# Side-chain swaps in a minibinder against a bacterial heme-binding protein

The target was a bacterial heme-binding protein.

Target sequence: MSIVTSLTVAESKRLIAKGVAQADFVRRAMEEGTLAIGSGSTNGYVVEEITGEKFDKKTFVTGRTLPAGYSGPGFSYSHPDLVIRKGERLSIKAAEALSEMGPGDVYAKGVNALNYERKQAGVLIGHPTGGGVGAALGTVMARRICYLHPVGLEKSVSADLDEVAEALNADAAGQGPTLWVVPGCIFTEIEALRVLAGVETVPVAAGGIGGGEGAIWLGISGSSEQLDRAKGVIESVRGEPPFTGAE

Starting minibinder: SEYEGMTVRERLEARLQQFREEQADNDSEYAKDNIQEYIETMEFAIERAKAAEAAGDEDVSEFNFQPYLTYRG

Modelled complex:
């Protein structure tokens, strides 16, 4: 490994968003088919990268995984979804686009849990009919739409997510959210750096202090030209402000 | 605290009412639709809290409902 570095959670979200926006299959969906992006903290960064327009990403979340005793800024749901069909932005919700989507089209859904080794992603579910997953998954699977999961490595869980979901579902008296293990394409910092720089990446450590409490440390390898591109990409995301505005 | 002395169910009901007021006052159709999903989520959490109370379940506790008690508009 010729580079070892860390990214804050916000820097990781920006990196992932840059990778998604430049991925060939995403670009083809935008130009020749449909790209649909619903709300989510990482998905807000993706919308900014695709449109070139900054916005208050606190207005683009529906899942509120907040710590106990949270007293910071409120969150709203006022920013519309992004749907691009054959290069044209449509004024519809992402889920409303699904009936016109099929192979080669991309539907982006953020997730709460990741097991990278097992290629598992999971969504915490509190809504009685499955929330955003319940609204989309049947159609996504039936129509062979690409179910894309932009997700940071900081959401890594070591357990087999199928076993976690089974345990939560078996608790008939359970009062917290369940976990829905979803199919599709996981897109992390690893995929982003491969797309943007051609490098291979492994997570080597996690956490830190001074704003790095959720950070991921990455070991990066490649040719000297690939590593120079990776350095440039990493520098482009340095200093990304925290998502919440609580600094 | 505005929730001092309230049961978990009463706190969930207070949060639900806050979301209903936020929805009624909001000018954005996107926000109204998203708040509706939270209203439905809170109603479901209250349903489970009521069922636990009716069954005499001692596990109706802040820990079990923490994900729903911290939602803020």
């Amino acid at each position: 490994m010729s580079i070892v570095t860390s990214l804050t959670v916000a820097e990781s979200k920006r990196l992932i968003a840059k990778g998604v926006a430049q991925a060939d299959f995403v670009r083809r969906a935008m130009e020749e088919g449909t790209l649909a992006i619903g709300s989510g903290s990482t998905n807000g960064y993706v919308v900014e990268e695709i449109t070139g327009e900054k916005f208050d990403k606190k207005t683009f979340v529906t899942g509120r995984t907040l710590p106990a005793g949270y007293s910071g800024p409120g969150f709203s749901y006022s920013h519309p979804d992004l749907v691009i069909r054959k290069g044209e932005r449509l004024s519809i919700k992402a889920a409303e686009a699904l009936s016109e989507m099929g192979p080669g089209d991309v539907y982006a859904k953020g997730v709460n849990a990741l097991n990278y080794e097992r290629k598992q992603a999971g969504v915490l579910i509190g809504h009685p009919t499955g929330g955003g997953v319940g609204a989309a998954l049947g159609t996504v699977m039936a129509r062979r739409i690409c179910y894309l999961h932009p997700v940071g490595l900081e959401k890594s869980v070591s357990a087999d997510l199928d076993e976690v979901a089974e345990a939560l579902n078996a608790d008939a008296a359970g009062q917290g959210p369940t976990l829905w293990v979803v199919p599709g394409c996981i897109f992390t910092e690893i995929e982003a750096l491969r797309v943007l720089a051609g490098v291979e990446t492994v997570p080597v450590a996690a956490g830190g202090i001074g704003g790095g409490e959720g950070a991921i440390w990455l070991g990066i390898s490649g040719s000297s030209e690939q590593l120079d591109r990776a350095k440039g990409v990493i520098e482009s995301v340095r200093g990304e402000p925290p998502f919440t505005g609580a600094e | 605290s505005e929730y001092e002395g309230m049961t978990v169910r009463e706190r969930l009901e207070a949060r639900l009412q806050q979301f209903r007021e936020e929805q009624a006052d909001n000018d954005s159709e996107y926000a109204k639709d998203n708040i509706q999903e939270y209203i439905e989520t809170m109603e479901f959490a209250i349903e489970r809290a009521k069922a636990a109370e009716a069954a005499g379940d001692e596990d109706v506790s802040e820990f079990n409902f923490q994900p729903y008690l911290t939602y803020r508009g």

All structures and binding outcomes were model predictions, and experiments might show otherwise.

## 1. Asp33 to Glu, Phe44 to Met

In the starting binder, the first template, Asp33 formed a salt bridge with target Lys93 and Phe44 rested on target Pro128. Predicted binding by the mutant trailed that of the template. Glu33 kept the bridge, and Met44 spread over target Gly126, His127 and Pro128. A flat ring may have suited the proline better than a flexible chain, though neither swap was isolated.

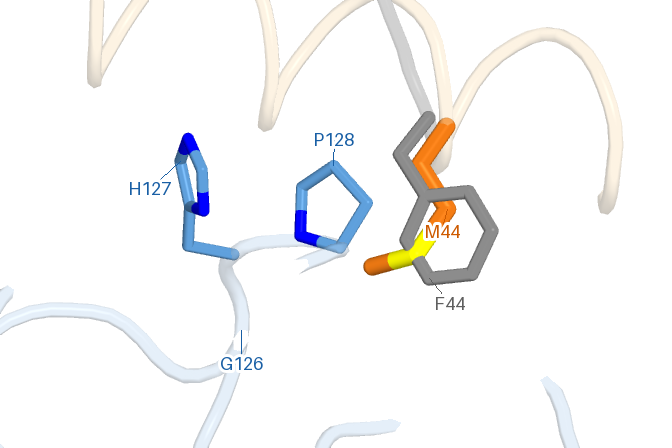
Phe44 to Met near target Gly126, His127 and Pro128, with the old side chain gray, the new orange and the target blue. These views use one predicted model apiece and draw its polar contacts as dashes; the description keeps to bonds found in a majority of the models.

## 2. Phe65 to Leu, Arg72 to Glu

Binder Phe65 lay against target Gln175, while Arg72 touched target Tyr70 and hydrogen-bonded through its backbone to target Arg64. The computed affinity matched the template's. Leu65 and Glu72 kept the packing but not the bond, suggesting that neither ring nor positive charge was essential.

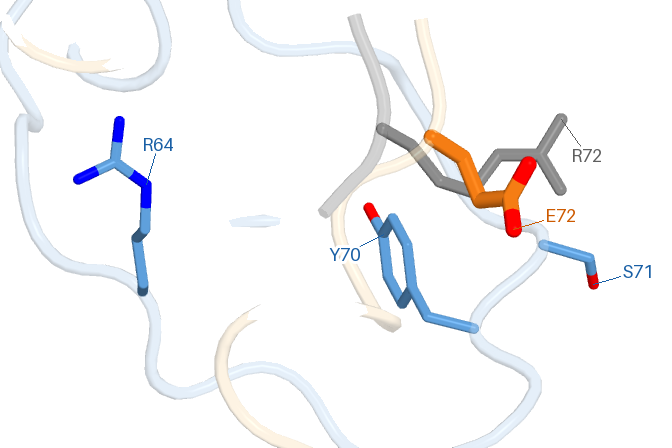
Arg72 to Glu beside target Arg64, Tyr70 and Ser71.

## 3. Asp33 to Val, Arg72 to Lys

These swaps replaced the binder's salt-bridging aspartate and its arginine beside target Tyr70. In the model, they appeared neutral. Val33 packed against target Lys93 and Lys72 against target Arg64, so the salt bridge seemed dispensable.

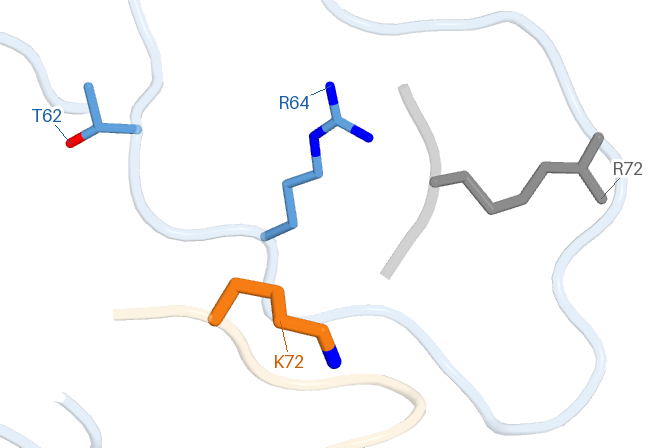
Arg72 to Lys near target Thr62 and Arg64, with the old binder overlaid on the new pose.

## 4. Phe65 to Gln, Tyr71 to Val

Binder Phe65 touched target Gln175, and Tyr71 leaned on target Arg64. With both swapped, binding was expected to be comparable. The pose shifted, bringing Gln65 to target Ala68 and Val71 to target Leu124, Ile125, Gly126 and Pro177. Binder Pro67 lost target Pro177, so gains may have offset losses.

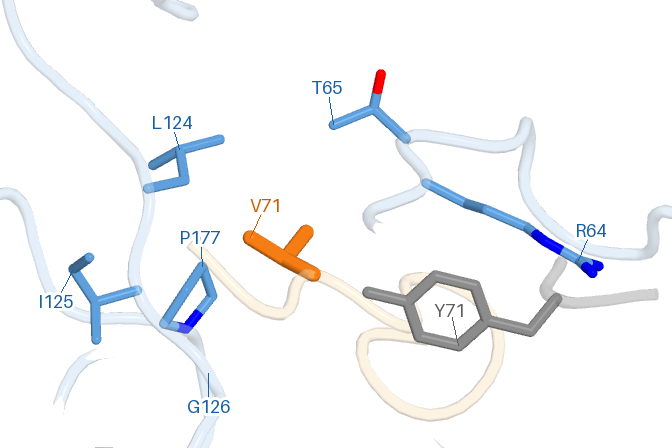
Tyr71 to Val near target Arg64, Leu124, Ile125, Gly126 and Pro177, with the old binder overlaid on the new pose.

## 5. Tyr38 to Ile, Thr70 to Asn

Binder Tyr38 contacted target Thr62, Arg64 and Tyr77, and Thr70 lay along target Leu66 to Ala68; they hydrogen-bonded to the Thr62 and Leu66 backbones, respectively. Predicted binding surpassed that of the template, and the mutant replaced it. Ile38 touched only target Tyr77, Asn70 bonded to the target Pro67 backbone, and binder Arg72 gained a backbone bond to Tyr77. Less bulk at position 38 perhaps let the binder's tail settle closer.

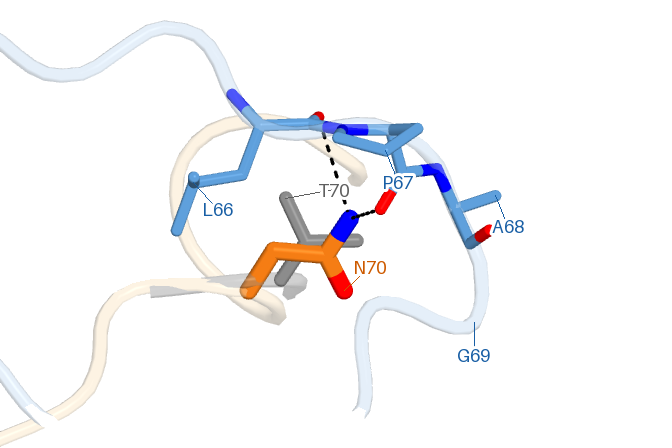
Thr70 to Asn beside target Leu66, Pro67, Ala68 and Gly69.

## 6. Tyr30 to Arg, Ile35 to Leu

Binder Tyr30 covered target Ser78, His79, Pro80 and Lys93, and Ile35 touched target Tyr77. The modelled affinity was about equal to the template's. Arg30 kept only Pro80, and Leu35 had no lasting contact. New hydrogen bonds from binder Asn34 to target Thr62 and Arg64 may have compensated.

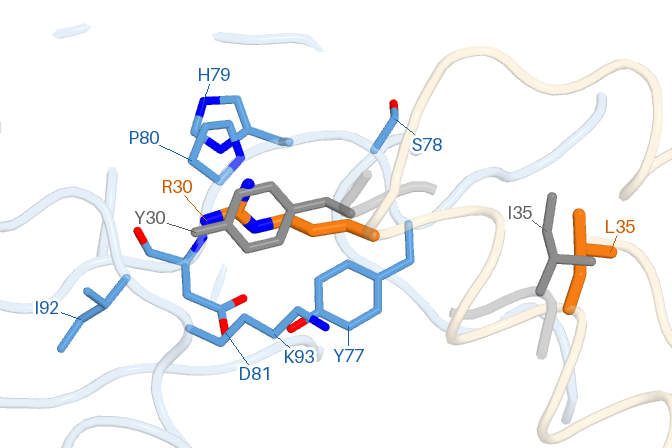
Tyr30 to Arg and Ile35 to Leu near target Tyr77 to Asp81 and Lys93.

## 7. Ala31 to Asp, Ala52 to Ile

Binder Ala31 sat against target Tyr77 and Ser78, sharing a backbone bond with the former, while Ala52 grazed target Gln175. The swaps appeared to compromise predicted binding. Asp31 added a bond to the Tyr77 backbone and Ile52 packed on Gln175, but binder Asn34, Ile35 and Ile38 all lost Tyr77. A larger residue at position 31 plausibly crowded this close approach.

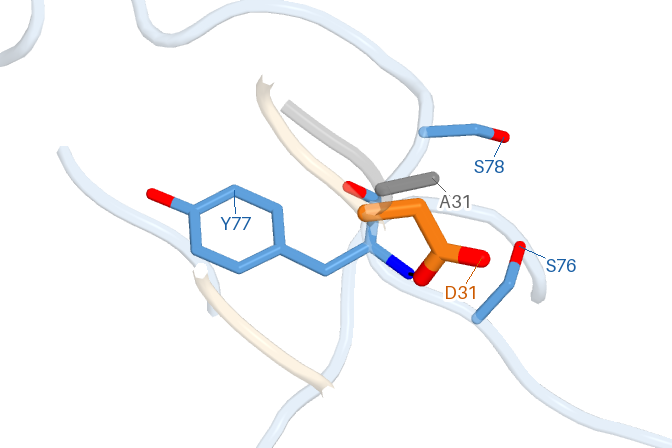
Ala31 to Asp beside target Ser76, Tyr77 and Ser78.

## 8. Pro67 to Phe, Gly73 to Phe

Binder Pro67 touched target Pro177, and Gly73 only brushed target Gly74, Phe75 and Tyr77. With both swaps, binding was predicted to be better, and this mutant became the template. Phe67 reached target Arg64, Leu124 and Pro177, while Phe73 lay on target Ser76 and Tyr77. The rings probably buried surface that the small residues had left exposed.

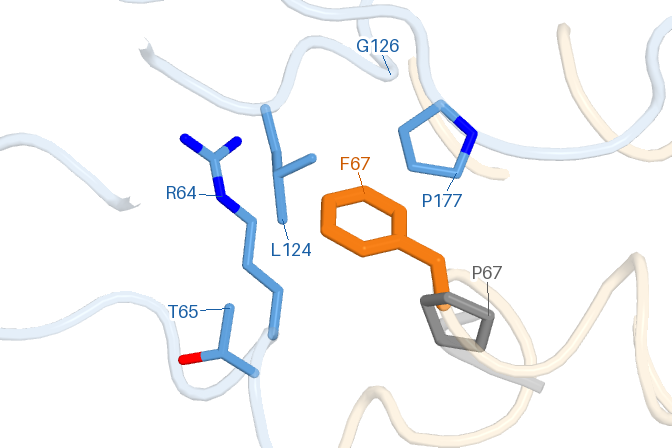
Pro67 to Phe among target Arg64, Thr65, Leu124, Gly126 and Pro177.

## 9. Phe65 to Ser, Tyr71 to Asp

The binder's two outgoing rings rested on target Gln175 and Arg64, respectively. Computed binding resembled that of the template. Ser65 made no stable contact and Asp71 merely skimmed target Gly69 and Tyr70, implying that both rings contributed little.

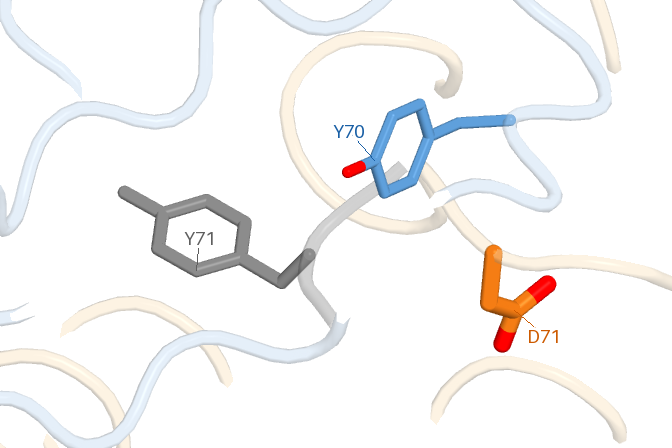
Tyr71 to Asp near target Tyr70, with the old binder overlaid on the new pose.

## 10. Tyr71 to Met, Phe73 to Pro

Binder Tyr71 touched target Arg64, and Phe73 covered target Ser76 and Tyr77. The predicted affinity was level with the template's. Met71 lost steady contact and Pro73 hardly reached the target. This hinted that Phe67 had mattered more than Phe73 in mutant 8.

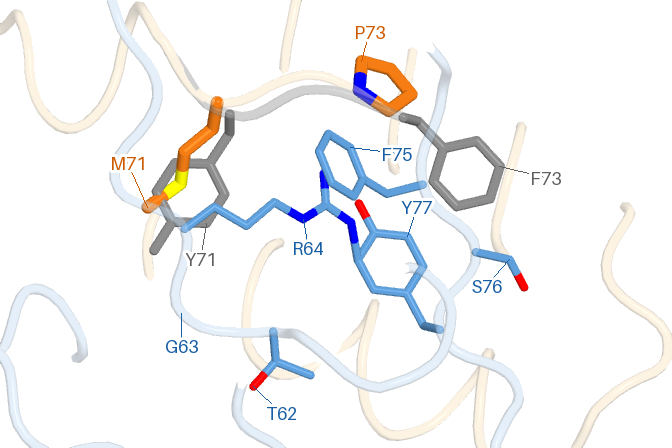
Phe73 to Pro and Tyr71 to Met near target Thr62 to Arg64 and Phe75 to Tyr77.

## 11. Tyr30 to Leu, Phe65 to Thr

Binder Tyr30 packed against target Pro80 and Lys93, and Phe65 against target Gln175. In the model, the swaps appeared to weaken binding. Leu30 moved to target Tyr77, Ser78 and His79, Thr65 scarcely met Gln175, and binder Phe19 and Ile38 lost Tyr77. Since position 65 had tolerated other residues, Leu30 was the likelier cause.

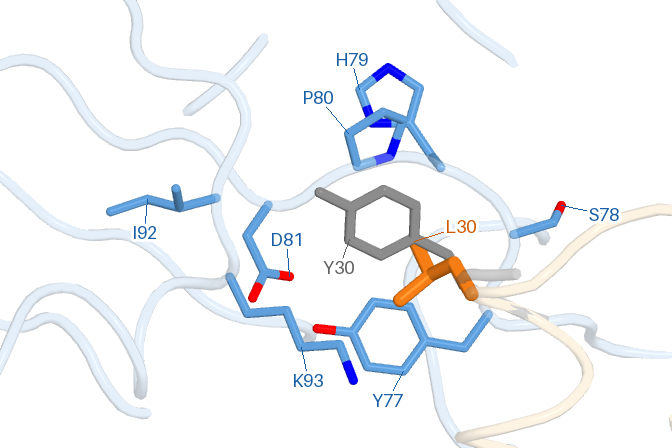
Tyr30 to Leu near target Tyr77 to Asp81 and Lys93.

## 12. Ala52 to Leu, Arg72 to Leu

Binder Ala52 grazed target Gln175, while Arg72 touched target Leu66 and Tyr70 and bonded through its backbone to target Tyr77. With both as leucine, binding was expected to be comparable. Leu52 packed on Gln175, and Leu72 held no steady contact. Tolerance of bulk at position 52 pointed toward Asp31 as the liability in mutant 7.

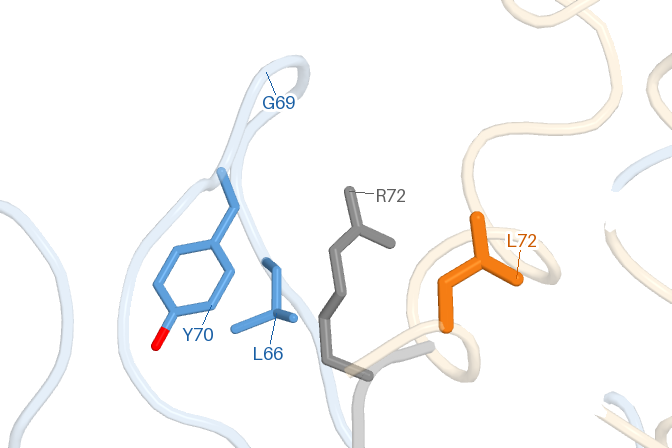
Arg72 to Leu near target Leu66, Gly69 and Tyr70.

## 13. Ala31 to Val, Phe67 to Val

Binder Ala31 touched target Ser78, and Phe67 spanned target Arg64, Leu124 and Pro177. Predicted binding fell short of the template's. Val31 retained Ser78, but Val67 only brushed Arg64. Valine was probably too short for that patch, although added bulk at position 31 may also have hurt.

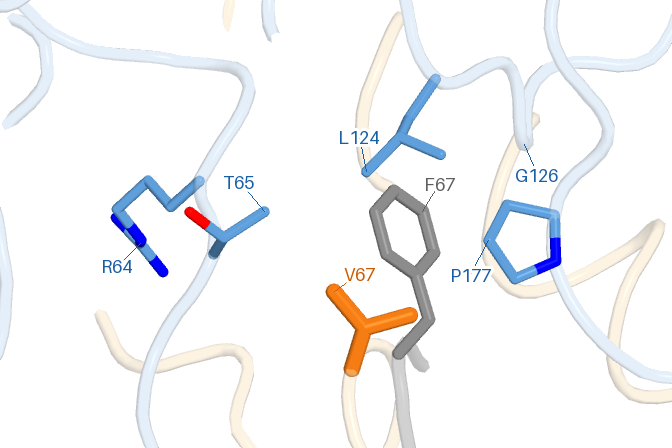
Phe67 to Val among target Arg64, Thr65, Leu124, Gly126 and Pro177.

## 14. Arg11 to Glu, Ser61 to Met

Binder Arg11 had no steady target contact, and Ser61 only skimmed target Gln175. The computed affinity exceeded the template's, so both swaps were carried forward. Neither new residue engaged the target more closely. Binder Asp57 gained a backbone bond to Gln175 while Asn64 lost one to target Gly176, leaving the improvement largely unexplained.

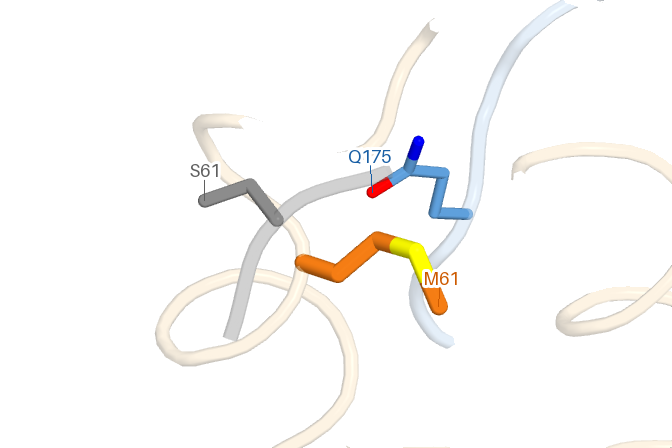
Ser61 to Met near target Gln175.

## 15. Gln23 to Asn, Asn34 to Glu

Binder Gln23 made no lasting contact, whereas Asn34 touched target Thr62 and hydrogen-bonded to the target Tyr77 backbone. The swaps appeared to reduce modelled binding. Asn23 stayed clear, and Glu34 packed on Tyr77 without the bond. Unlike an amide, a carboxylate cannot donate a hydrogen bond, which may explain the loss.

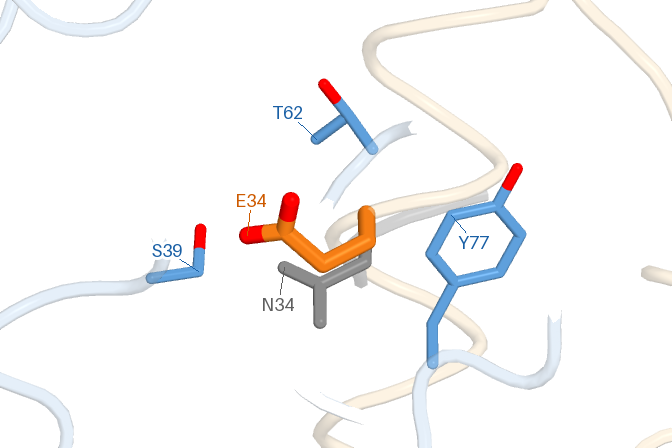
Asn34 to Glu among target Ser39, Thr62 and Tyr77.

## 16. Arg20 to Lys, Tyr71 to Ile

Binder Arg20 had no stable contact, and Tyr71 both touched and hydrogen-bonded to target Arg64. With these swaps, binding was predicted to be similar. Lys20 stayed clear and Ile71 kept only the packing, so the bond seemed to add little.

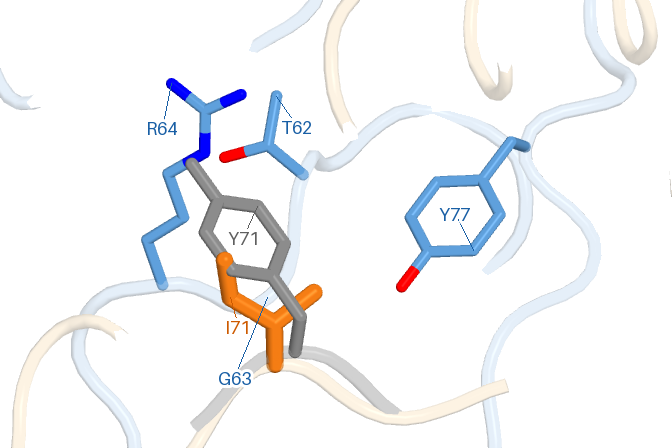
Tyr71 to Ile near target Thr62, Gly63, Arg64 and Tyr77.

## 17. Tyr30 to Leu, Asp33 to Asn

Binder Tyr30 covered target His79 to Asp81 and Lys93, hydrogen-bonding to Asp81, while Asp33 paired with Lys93. Computed binding lagged behind the template's. Leu30 touched target Ser78 to Pro80 without the bond, and Asn33 hardly reached Lys93. Because Val33 had been tolerated, suspicion again fell on leucine, which lacks the length and polar tip of tyrosine or arginine.

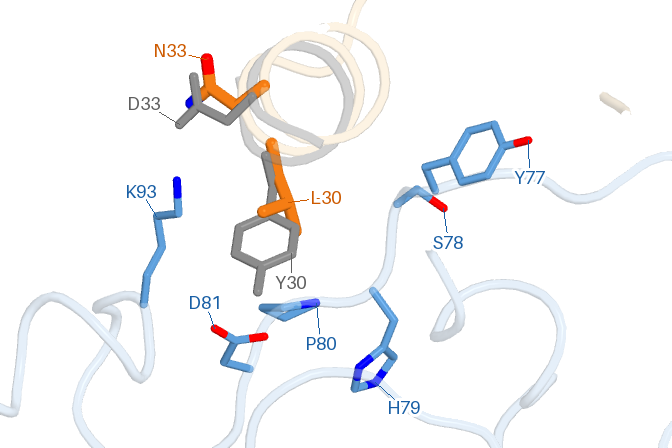
Tyr30 to Leu and Asp33 to Asn near target Tyr77 to Asp81 and Lys93.

## 18. Ala52 to Glu, Asn64 to Gly

Binder Ala52 grazed target Gln175, to which Asn64 hydrogen-bonded. The predicted affinity was below the template's. Glu52 bonded to Gln175 and Gly64 to the target Gly176 backbone, while binder Asp57 lost its Gln175 bond. Glycine may have loosened the binder's third helix, though the swaps were not separated.

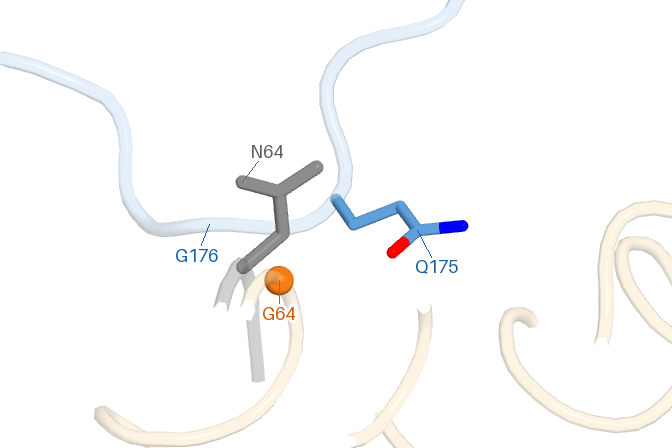
Asn64 to Gly beside target Gln175 and Gly176.

## The best design and the target's preferences

Mutant 14 was best, with a confidently modelled interface and far better predicted binding than the start. It carried Glu11, Ile38, Met61, Phe67, Asn70 and Phe73.

Final sequence: SEYEGMTVREELEARLQQFREEQADNDSEYAKDNIQEIIETMEFAIERAKAAEAAGDEDVMEFNFQFYLNYRF

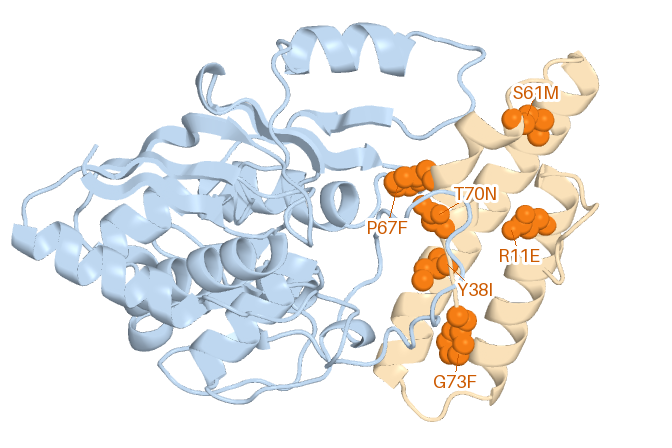
The final complex, with the target pale blue, the binder pale orange and side chains differing from the start as orange spheres.

The target offered mostly loops, engaged by the binder's second and third helices and tail. Because all swaps came in pairs, individual preferences remained inferences. The predictions favored a large ring at binder position 67 over target Leu124 and Pro177, and Phe44 on target Pro128. Around target Tyr77 and Ser78, they favored a small residue at binder position 31, a hydrogen-bond donor at 34 and Ile38, which arrived together with Asn70 beside target Leu66. Position 30 suited a long, polar-tipped side chain near target Pro80, and Asn64 suited target Gln175.

Binder positions 65 and 71 to 73 were permissive, and the salt bridge at 33 seemed optional. The predictions argued for avoiding leucine at 30, bulk at 31, glutamate at 34 and a short side chain at 67, and more tentatively methionine at 44 and glycine at 64.